The target is the C-terminal domain-containing protein of an L-amino acid ligase from Chloroflexota, and the sequence shown may be one domain of it. The binder is a nanobody, a single antibody domain that makes contact mainly through three loops, CDR1, CDR2 and CDR3. Residues are numbered sequentially along each chain as shown, not by an antibody scheme.

Target sequence: MILRHAIGEEVQSVERDTYAAGVMMIPIPSAGMLKAVKGVEEAEAVPLITGVEITAQLHHLLVPLPEGASYLGFIFARGDTPEAVEEAIRQAHSRLHFEIRREIPVLSMR

Starting binder sequence: EVQLVESGGGVVQPGGSLRLSCVASRITERIEVVAWYRQTPGNQRDWLATILPGDIIIYADSVKGRFTVSRDNAKNTVYLQMNSLRPEDTALYYCRDMFRSYWGQGTLVTVSS

Here is the predicted structure of the unmutated complex.
Amino acid sequence: MILRHAIGEEVQSVERDTYAAGVMMIPIPSAGMLKAVKGVEEAEAVPLITGVEITAQLHHLLVPLPEGASYLGFIFARGDTPEAVEEAIRQAHSRLHFEIRREIPVLSMR
Amino acid sequence: EVQLVESGGGVVQPGGSLRLSCVASRITERIEVVAWYRQTPGNQRDWLATILPGDIIIYADSVKGRFTVSRDNAKNTVYLQMNSLRPEDTALYYCRDMFRSYWGQGTLVTVSS
Repeated sequence: MILRHAIGEEVQSVERDTYAAGVMMIPIPSAGMLKAVKGVEEAEAVPLITGVEITAQLHHLLVPLPEGASYLGFIFARGDTPEAVEEAIRQAHSRLHFEIRREIPVLSMR
Repeated sequence: EVQLVESGGGVVQPGGSLRLSCVASRITERIEVVAWYRQTPGNQRDWLATILPGDIIIYADSVKGRFTVSRDNAKNTVYLQMNSLRPEDTALYYCRDMFRSYWGQGTLVTVSS
């Protein structure tokens, strides 16, 4: 949450009105192989969202923090208040669906 | 209204280096969050790196250690330093302002022997 607010307010402009901006680093919820990402267009359509960036690659193994060092992606928003920005980011995140499949077990014997 | 302009692309031999620049076409607003992408014909754009506010930089695994992002606030410019270039790095390179949702036009990098 800190990154979402401090960022837009920290840089100072000399004569601009302030605005709120935020970013979510989308956490990996479970280990496994990323098979599909759905809902990106729906997430991008949420008011105040300025970008949805999926950085995880299909068919690659996902490792959650702290063992891993990556995220599924980022959600960016800009608006009038921190509360509106946070709500927009949560709504966009809720539109995303990450299909994560655990590693395939050893093939079954007859 | 504000556009980003990439520059610094060109032809380089394998193992060489290039530095790309991303600058706002007008100096009226500081560029805060910039992402670098590249694209080859017929493929989706590949994310490479993002510089977040507070100069937090996140890299794609494919370029970590070879590419470095930096910022010069006095020039309102973000750089992508590319080292140890390989033929598979040949692509059109873009920067994007993530809070204003607009892209640059791209700068071509060709790595060939």

The modelled site on the target is mostly strand. It offers two aromatic residues, F74 and F76, with Y71 in a nearby loop and Y19 on another strand. Small or greasy residues such as A21, G22, V23 and M25 lie among them. Charge comes from acidic E53 and basic R16 and R78, and T50 offers its backbone for hydrogen bonds.

The structures and the effects on binding described here are all computed, and none has been measured in an experiment. Each trial edits the parent sequence, meaning the best design so far. Edits enter the parent only when the calculation favors them; otherwise it stays as it was.

## Trial 1: V33Y, L52F and I58E

V33 is in the binder's CDR1, and L52 and I58 are in CDR2. What happens when the first two become aromatic and the third becomes acidic?

Prediction: the effect is strongly negative. In the parent sequence, V33 touches the target's F76, L52 rests on M25 and F76, and I58 lies against F74. With the edits, the model finds no placement it can trust, so there are no new contacts to compare. A charged E58 may suit greasy F74 poorly, but the trial can't separate the three edits.

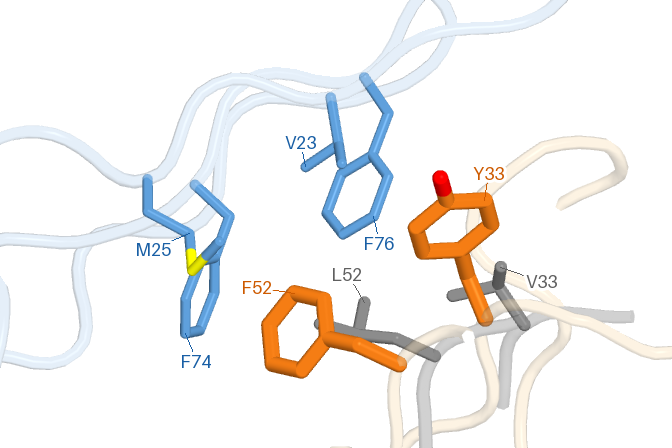
Close-up of V33Y and L52F, with the old side chains gray, the new ones orange and target residues including M25, F74 and F76 blue. Here and below, any dashes link polar atoms that lie close in one sampled model; the text goes by what most predictions agree on, which may be fewer bonds.

## Trial 2: R96L and F99V

Both positions are in CDR3. Can the binder exchange a charged side chain and an aromatic one for two smaller, greasy ones?

Prediction: the edited design is far less likely to bind, by the model. The R96 side chain hydrogen-bonds to the backbone of the target's T50, while F99 reaches I7, A21, G22 and F76. Again no reliable pose emerges. Leucine cannot make R96's side-chain hydrogen bond, and valine has no ring, so either loss could contribute.

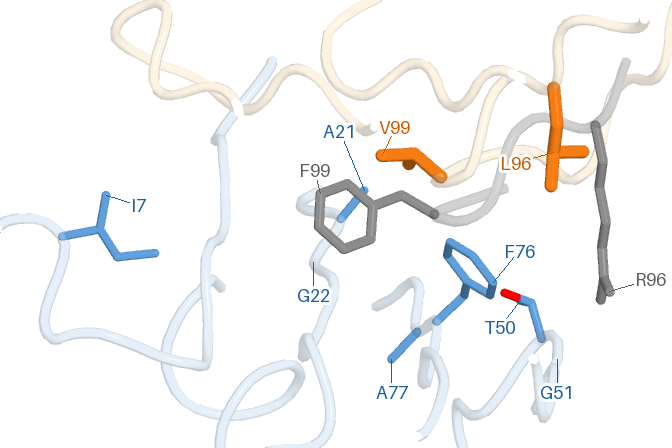
Close-up of R96L and F99V, with target residues including T50, A21, G22 and F76.

## Trial 3: E32G, R100E and S101N

E32 is in CDR1, and R100 and S101 are in CDR3. R100 sits near the target's R78, a like charge. Does reversing the charge at 100 help when the other two edits come with it?

Prediction: binding is weaker. E100 does form a salt bridge with R78 and a hydrogen bond with Y19. Meanwhile, N101 still touches T50 but lacks the hydrogen bond that S101 makes to its backbone. E32 only grazes I7, and G32 does little more at R16. The lost hydrogen bond may outweigh the better charge match, though the edits are not tested apart.

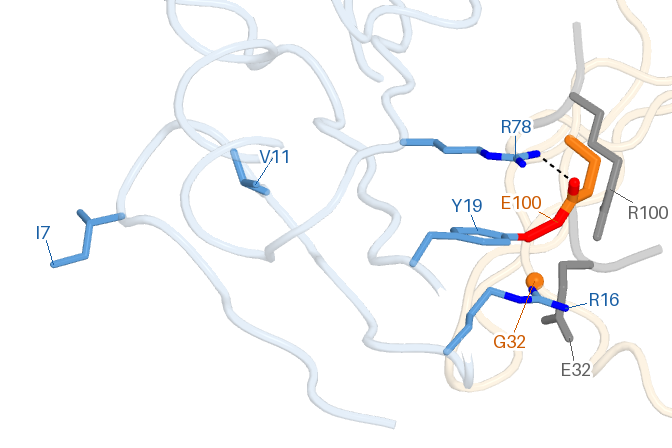
Close-up of E32G and R100E, with target residues including R16, Y19 and R78.

## Trial 4: R30N and F99I

R30, in CDR1, has no lasting contact with the target. F99 is the CDR3 aromatic from trial 2. Is isoleucine, bulkier than valine, enough at 99?

Prediction: the pair is disfavored by the calculation. The binder shifts on the target, and I99 keeps A21 and gains R78 but loses I7, G22 and F76. N30 finds no more to hold than R30 did. A plausible reading is that a branched aliphatic chain does not replace the flat ring at 99.

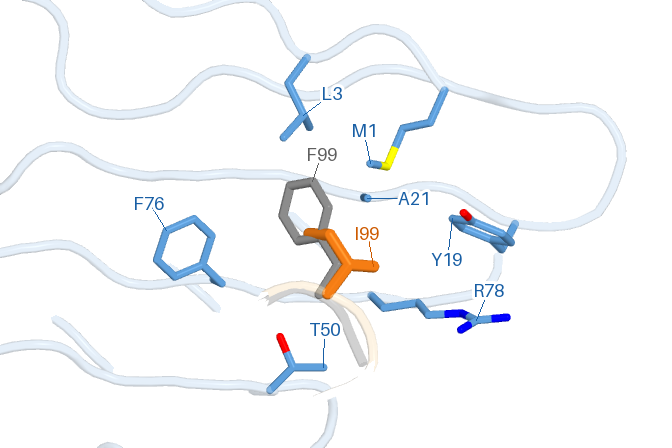
Close-up of F99I, with target residues including A21, F76 and R78.

## Trial 5: E32V, A35R and F99Q

E32 and A35 are in CDR1, and F99 is in CDR3. Could new contacts from CDR1 make up for a polar side chain at 99?

Prediction: the effect is negative. The new contacts do appear, in a different pose: V32 lies against E53 and F74, and R35 hydrogen-bonds to Q12. But Q99 now sits against T55 and F74, away from the A21, G22 and F76 surface that F99 covers. Polar glutamine is probably a poor match for that greasy patch, although the changed pose blurs the comparison.

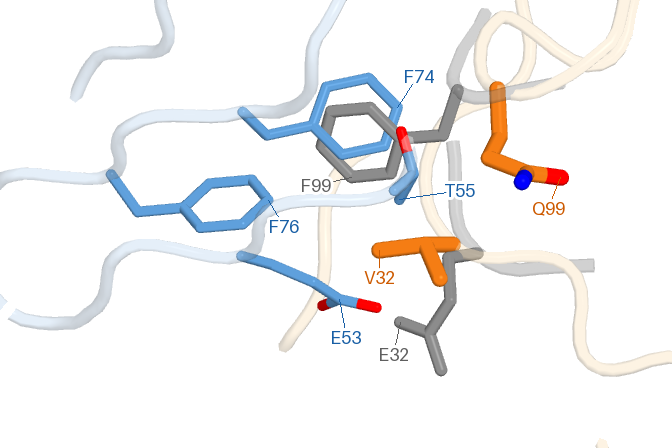
Close-up of E32V and F99Q, the old binder laid onto the new pose, with target residues E53, T55, F74 and F76.

## Trial 6: I58Y

I58, in CDR2, lies against the target's F74. What does an aromatic ring do here, as a single edit?

Prediction: binding is stronger. Y58 keeps the contact with F74 and adds one with Y71. The larger aromatic side chain likely suits these two aromatic neighbors better than isoleucine does. I58Y joins the parent sequence.

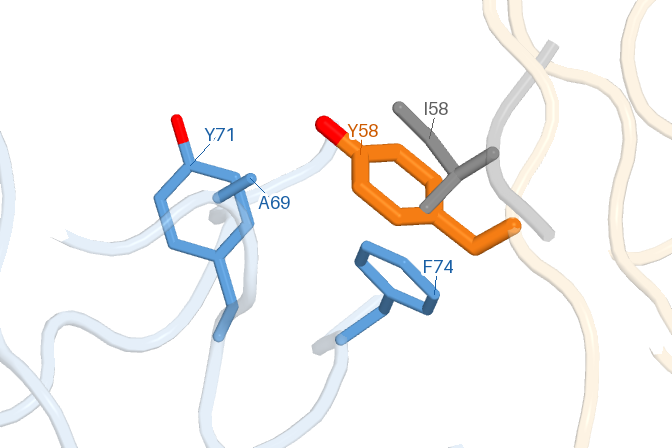
Close-up of I58Y, with target residues A69, Y71 and F74.

## Trial 7: L52T and F99Y

L52 is in CDR2 and F99 in CDR3. One edit trades a greasy side chain for a small polar one; the other only adds a hydroxyl to the ring. How does the pair fare?

Prediction: the edited design is far less likely to bind, by the model. Y99 still covers A21, G22 and F76, just as F99 does. T52, however, gives up M25 and F76 and merely brushes F74. The lost greasy contact at 52 is the more visible cause, but a cost from the added hydroxyl can't be excluded.

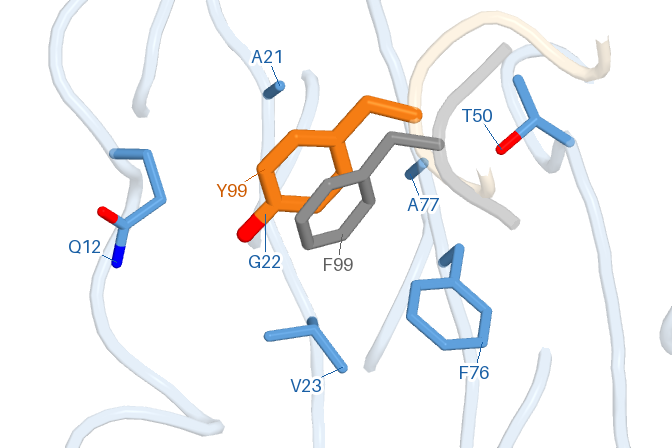
Close-up of F99Y, with target residues including A21, G22 and F76.

## Trial 8: T28S, T50F and R100H

T28 is in CDR1 and has no lasting contact. T50 is in CDR2, beside E53 and F74, and R100 is in CDR3, near Y19 and R78. Is it worth replacing a small polar residue at 50 with a large ring while the other two change as well?

Prediction: the trio is favored by the calculation. T50 hydrogen-bonds to E53 and touches F74; F50 gives up that bond but spreads over E53, F74 and F76. H100 loses R100's hydrogen bond to Y19, yet rests on both Y19 and R78. S28 stays out of contact, and L52 loses M25. The wider aromatic contact at 50 is a likely contributor, but the credit is shared. All three edits join the parent sequence.

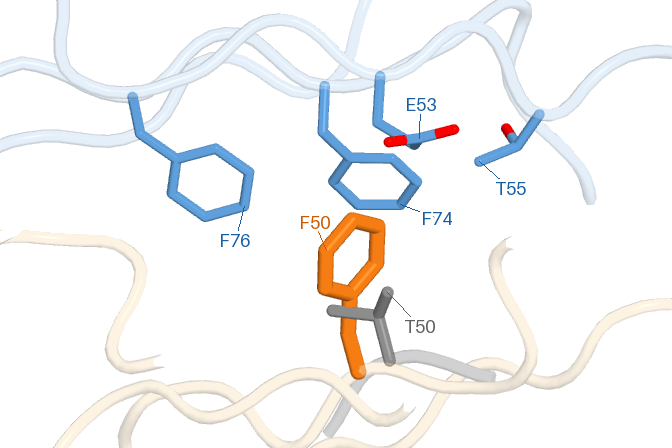
Close-up of T50F, with target residues E53, T55, F74 and F76.

## Trial 9: F50S

F50 now lies over the target's E53, F74 and F76. Would a small polar side chain that can hydrogen-bond serve as well?

Prediction: binding is weaker. S50 does hydrogen-bond to E53, and P53 elsewhere in CDR2 gains V23, but the contacts with F74 and F76 vanish. As a single edit, this points to the ring at 50 being worth more than the polar bond.

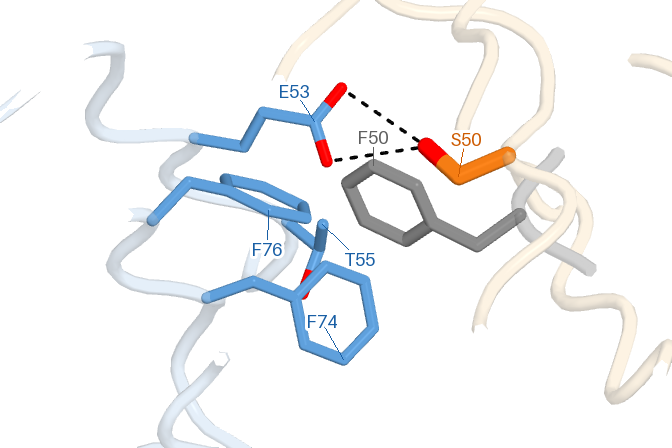
Close-up of F50S, with target residues E53, T55, F74 and F76.

## Trial 10: V33A and V34D

These neighbors are in CDR1. V33 touches the target's F76, whereas V34 has no lasting contact. What comes of shrinking one and charging the other?

Prediction: the effect is positive. Yet A33 only skims F76, and D34 gains no lasting contact. The contacts at these positions therefore don't explain the improvement, and the two edits are not separated. Both join the parent sequence.

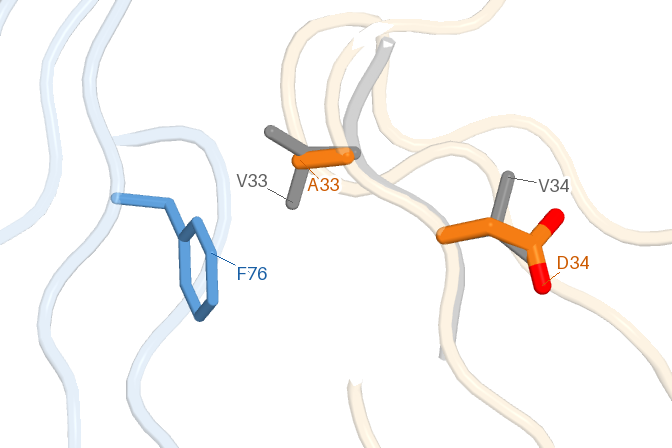
Close-up of V33A and V34D, the old binder laid onto the new pose, with target residue F76.

## Trial 11: H100F

H100, in CDR3, rests on the target's Y19 and R78. Does a greasier ring change anything?

Prediction: binding is about the same. F100 touches the same two residues, which fits the flat result. The parent sequence keeps H100.

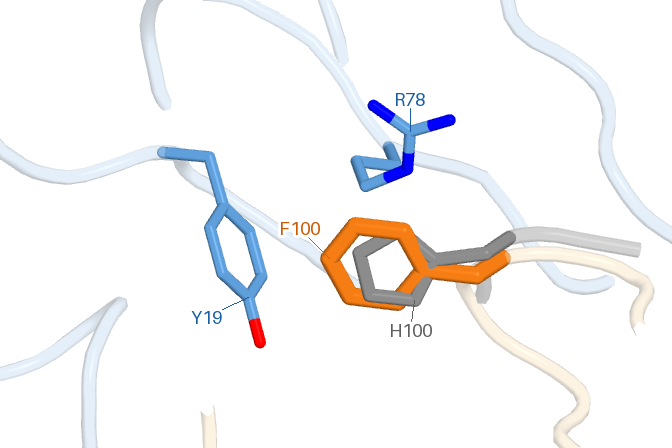
Close-up of H100F, with target residues Y19 and R78.

## Trial 12: H100R

This edit brings back the starting residue at 100, now in the improved parent. Does a positive charge beside R78 matter here?

Prediction: the effect is neutral. R100 leans on R78 despite the like charge and loses Y19. The pose shifts, and neighboring F99 loses a backbone hydrogen bond to R78. The contacts look poorer, yet the calculation registers no clear cost, and they don't show why.

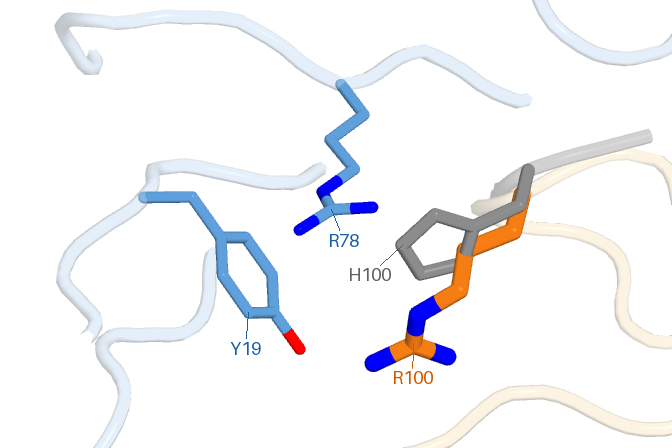
Close-up of H100R, with target residues Y19 and R78.

## Trial 13: E32D and F50Q

In the current parent, E32 in CDR1 forms a salt bridge with the target's R16, and F50 in CDR2 covers E53, F74 and F76. Does the site tolerate a shorter acid together with a polar side chain at 50?

Prediction: the pair is strongly disfavored by the calculation. D32 loses R16, and Q50 retains only F76. The pose shifts, costing L52 its contact with F74, Y58 its contact with Y71 and R96 its hydrogen bond to T50's backbone. W47 gains F74 and F76, and P53 gains Y19, without rescuing the design. Losing the ring at 50 probably hurts, but E32D may share the blame.

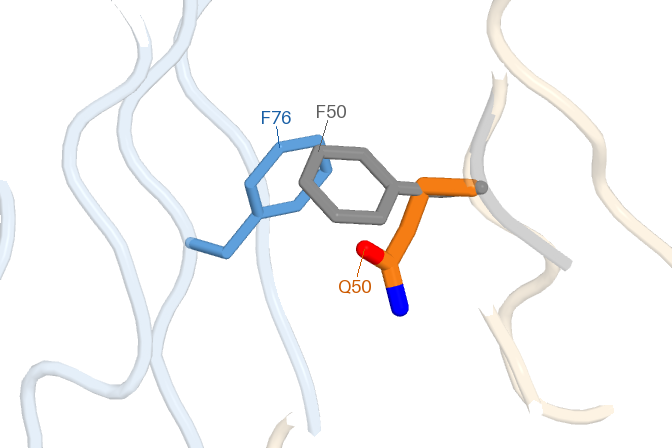
Close-up of F50Q, the old binder laid onto the new pose, with target residue F76.

## Trial 14: R30Y, Y58V and R96Q

One edit falls in each CDR. R30 skims the target's R16, Y58 touches M25, Y71 and F74, and R96 hydrogen-bonds to T50's backbone. Can a new aromatic at 30 balance the changes at the other two?

Prediction: binding is far weaker. Y30 does settle against R16, and L52 gains M25. But V58 keeps only F74, and Q96 has no lasting contact. Both the smaller side chain at 58 and the lost hydrogen bond at 96 are plausible causes, and the trial does not rank them.

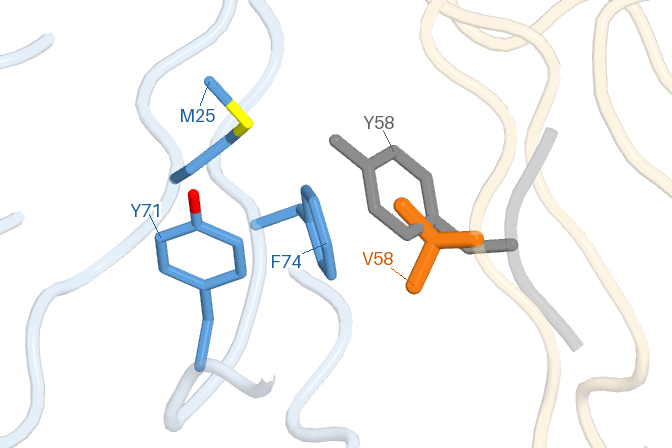
Close-up of Y58V, with target residues M25, Y71 and F74.

## Trial 15: H100Y

Position 100 is tested once more, with a ring that carries a hydroxyl. Does tyrosine improve on histidine beside Y19 and R78?

Prediction: no real difference from the parent sequence. Y100 stays against R78 but loses Y19. This position seems tolerant of modest changes in contact.

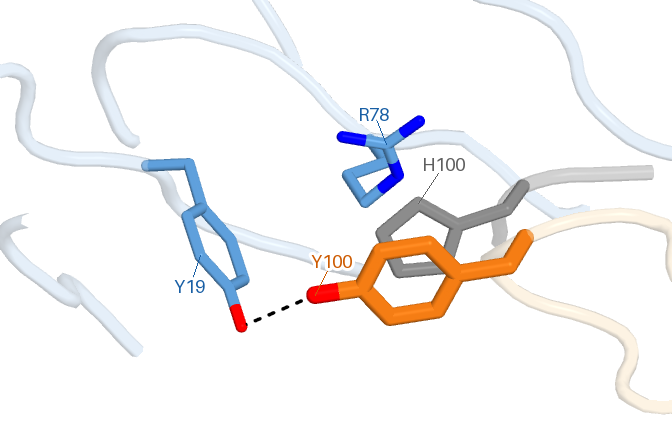
Close-up of H100Y, with target residues Y19 and R78.

## Trial 16: E29P

E29, in CDR1, forms a salt bridge with the target's R16. What does it cost to replace it with uncharged proline?

Prediction: the design is about as likely to bind as its parent, by the model. P29 cannot form the salt bridge and only grazes Y19, while L52 gains V23. E32 also pairs with R16 in the parent, which may make E29 less critical.

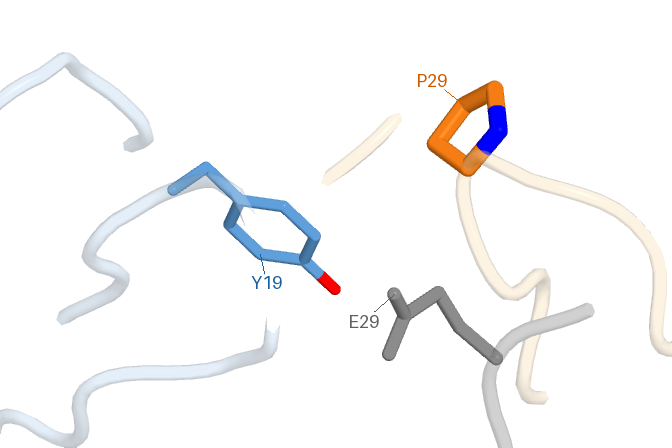
Close-up of E29P, the old binder laid onto the new pose, with target residue Y19.

## Trial 17: L52I

L52, in CDR2, rests on the target's F74 and F76. Does the shape of an aliphatic side chain matter here?

Prediction: the effect is negligible. I52 gives up F74, keeps F76 and picks up V23 and M25. One greasy side chain replaces another of the same size, which fits the even result.

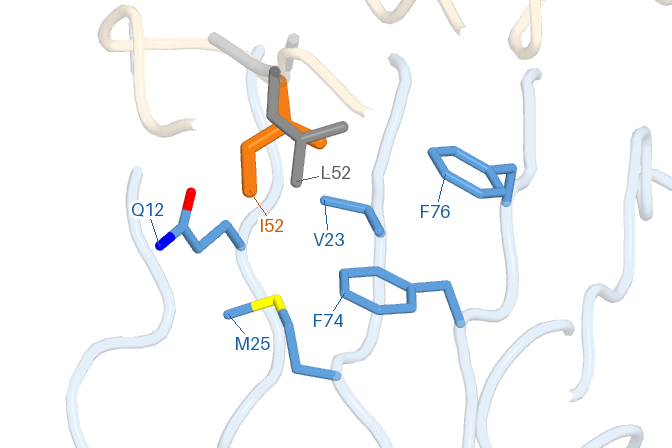
Close-up of L52I, with target residues including V23, M25, F74 and F76.

## Trial 18: F50T, Y58T and H100R

Two CDR2 aromatics become threonine, and CDR3 regains its arginine. How much does the interface depend on those rings?

Prediction: the trio is strongly disfavored by the calculation. T50 regains a hydrogen bond to E53 but loses F76, and T58 keeps F74 while losing M25 and Y71. R100 sits near like-charged R78, and F99 loses its backbone hydrogen bond there. M98 gains E53. Since H100R alone is neutral in trial 12, the loss of aromatic surface at 50 and 58 is the likelier cause.

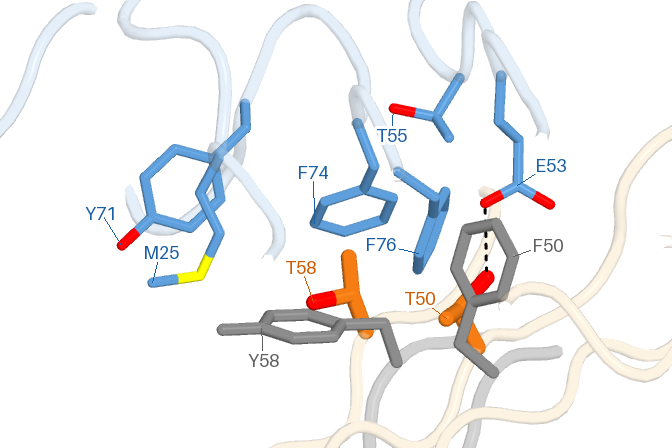
Close-up of F50T and Y58T, with target residues including E53, Y71, F74 and F76.

## Trial 19: F50P

F50 is edited alone again, this time to proline, which is neither aromatic nor strongly polar. Is that enough to hold the site?

Prediction: binding is far weaker. P50 touches only F74, losing E53 and F76. The pose shifts, L52 loses F76, and Y58 exchanges Y71 for T55 and S70. P53 gains V23. Proline's smaller, ringless side chain probably leaves too much of the aromatic patch uncovered.

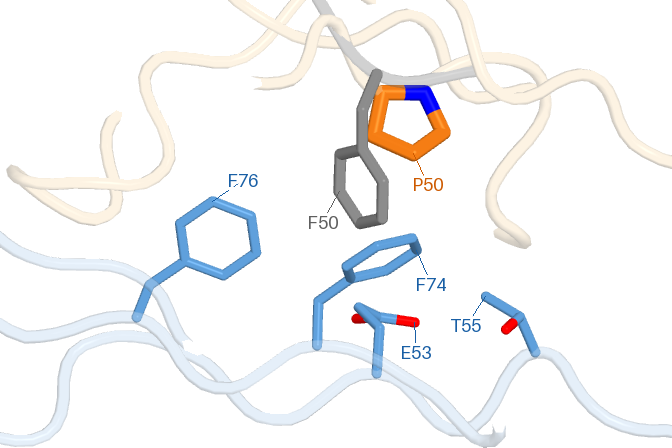
Close-up of F50P, with target residues E53, T55, F74 and F76.

## The final design

The best design is the parent left by trial 10. It carries T28S, V33A, V34D, T50F, I58Y and R100H, and its predicted binding is far stronger than the starting design's. The model is confident in its interface.

Final binder sequence: EVQLVESGGGVVQPGGSLRLSCVASRISERIEADAWYRQTPGNQRDWLAFILPGDIIYYADSVKGRFTVSRDNAKNTVYLQMNSLRPEDTALYYCRDMFHSYWGQGTLVTVSS

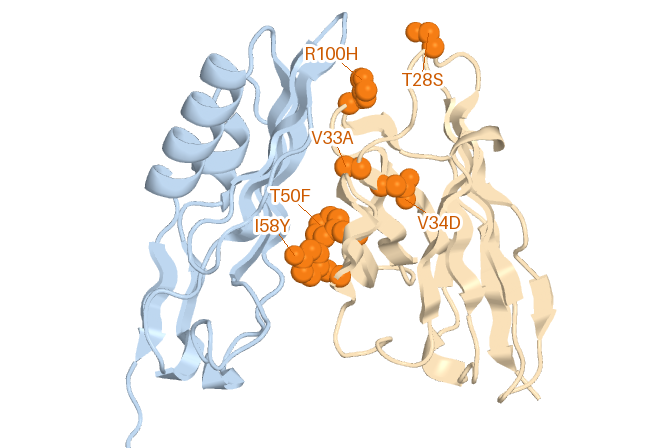
The whole final complex, with the target pale blue, the binder pale orange and the side chains that differ from the start as orange spheres.

## What this target wants from a binder

The predictions favor an aromatic CDR2 against the target's F74 and F76. Position 50 wants phenylalanine: serine and proline each lose ground as single edits, and glutamine and threonine appear only in disfavored combinations. Position 58 favors tyrosine over isoleucine, while valine, threonine and glutamate there come only in disfavored groups. Position 52 accepts leucine or isoleucine; threonine and phenylalanine are doubtful, since neither is tested alone.

In CDR3, keeping F99 is the safer choice. Valine, isoleucine, glutamine and tyrosine all occur in disfavored trials, though always with other edits. R96 and S101 are also worth keeping for their side-chain hydrogen bonds to T50's backbone, with the same caution. Position 100 is forgiving: histidine, phenylalanine, tyrosine and arginine score alike in the improved parent. Glutamate there is part of a disfavored trio, despite its salt bridge with R78.

In CDR1, acidic side chains can pair with the target's R16. E29 is dispensable by itself, while changes at E32 are never isolated. The V33A and V34D pair is favored for reasons the contacts don't reveal.

Above all, the predictions advise against trading broad aromatic contact for a single polar bond, as F50S shows most cleanly.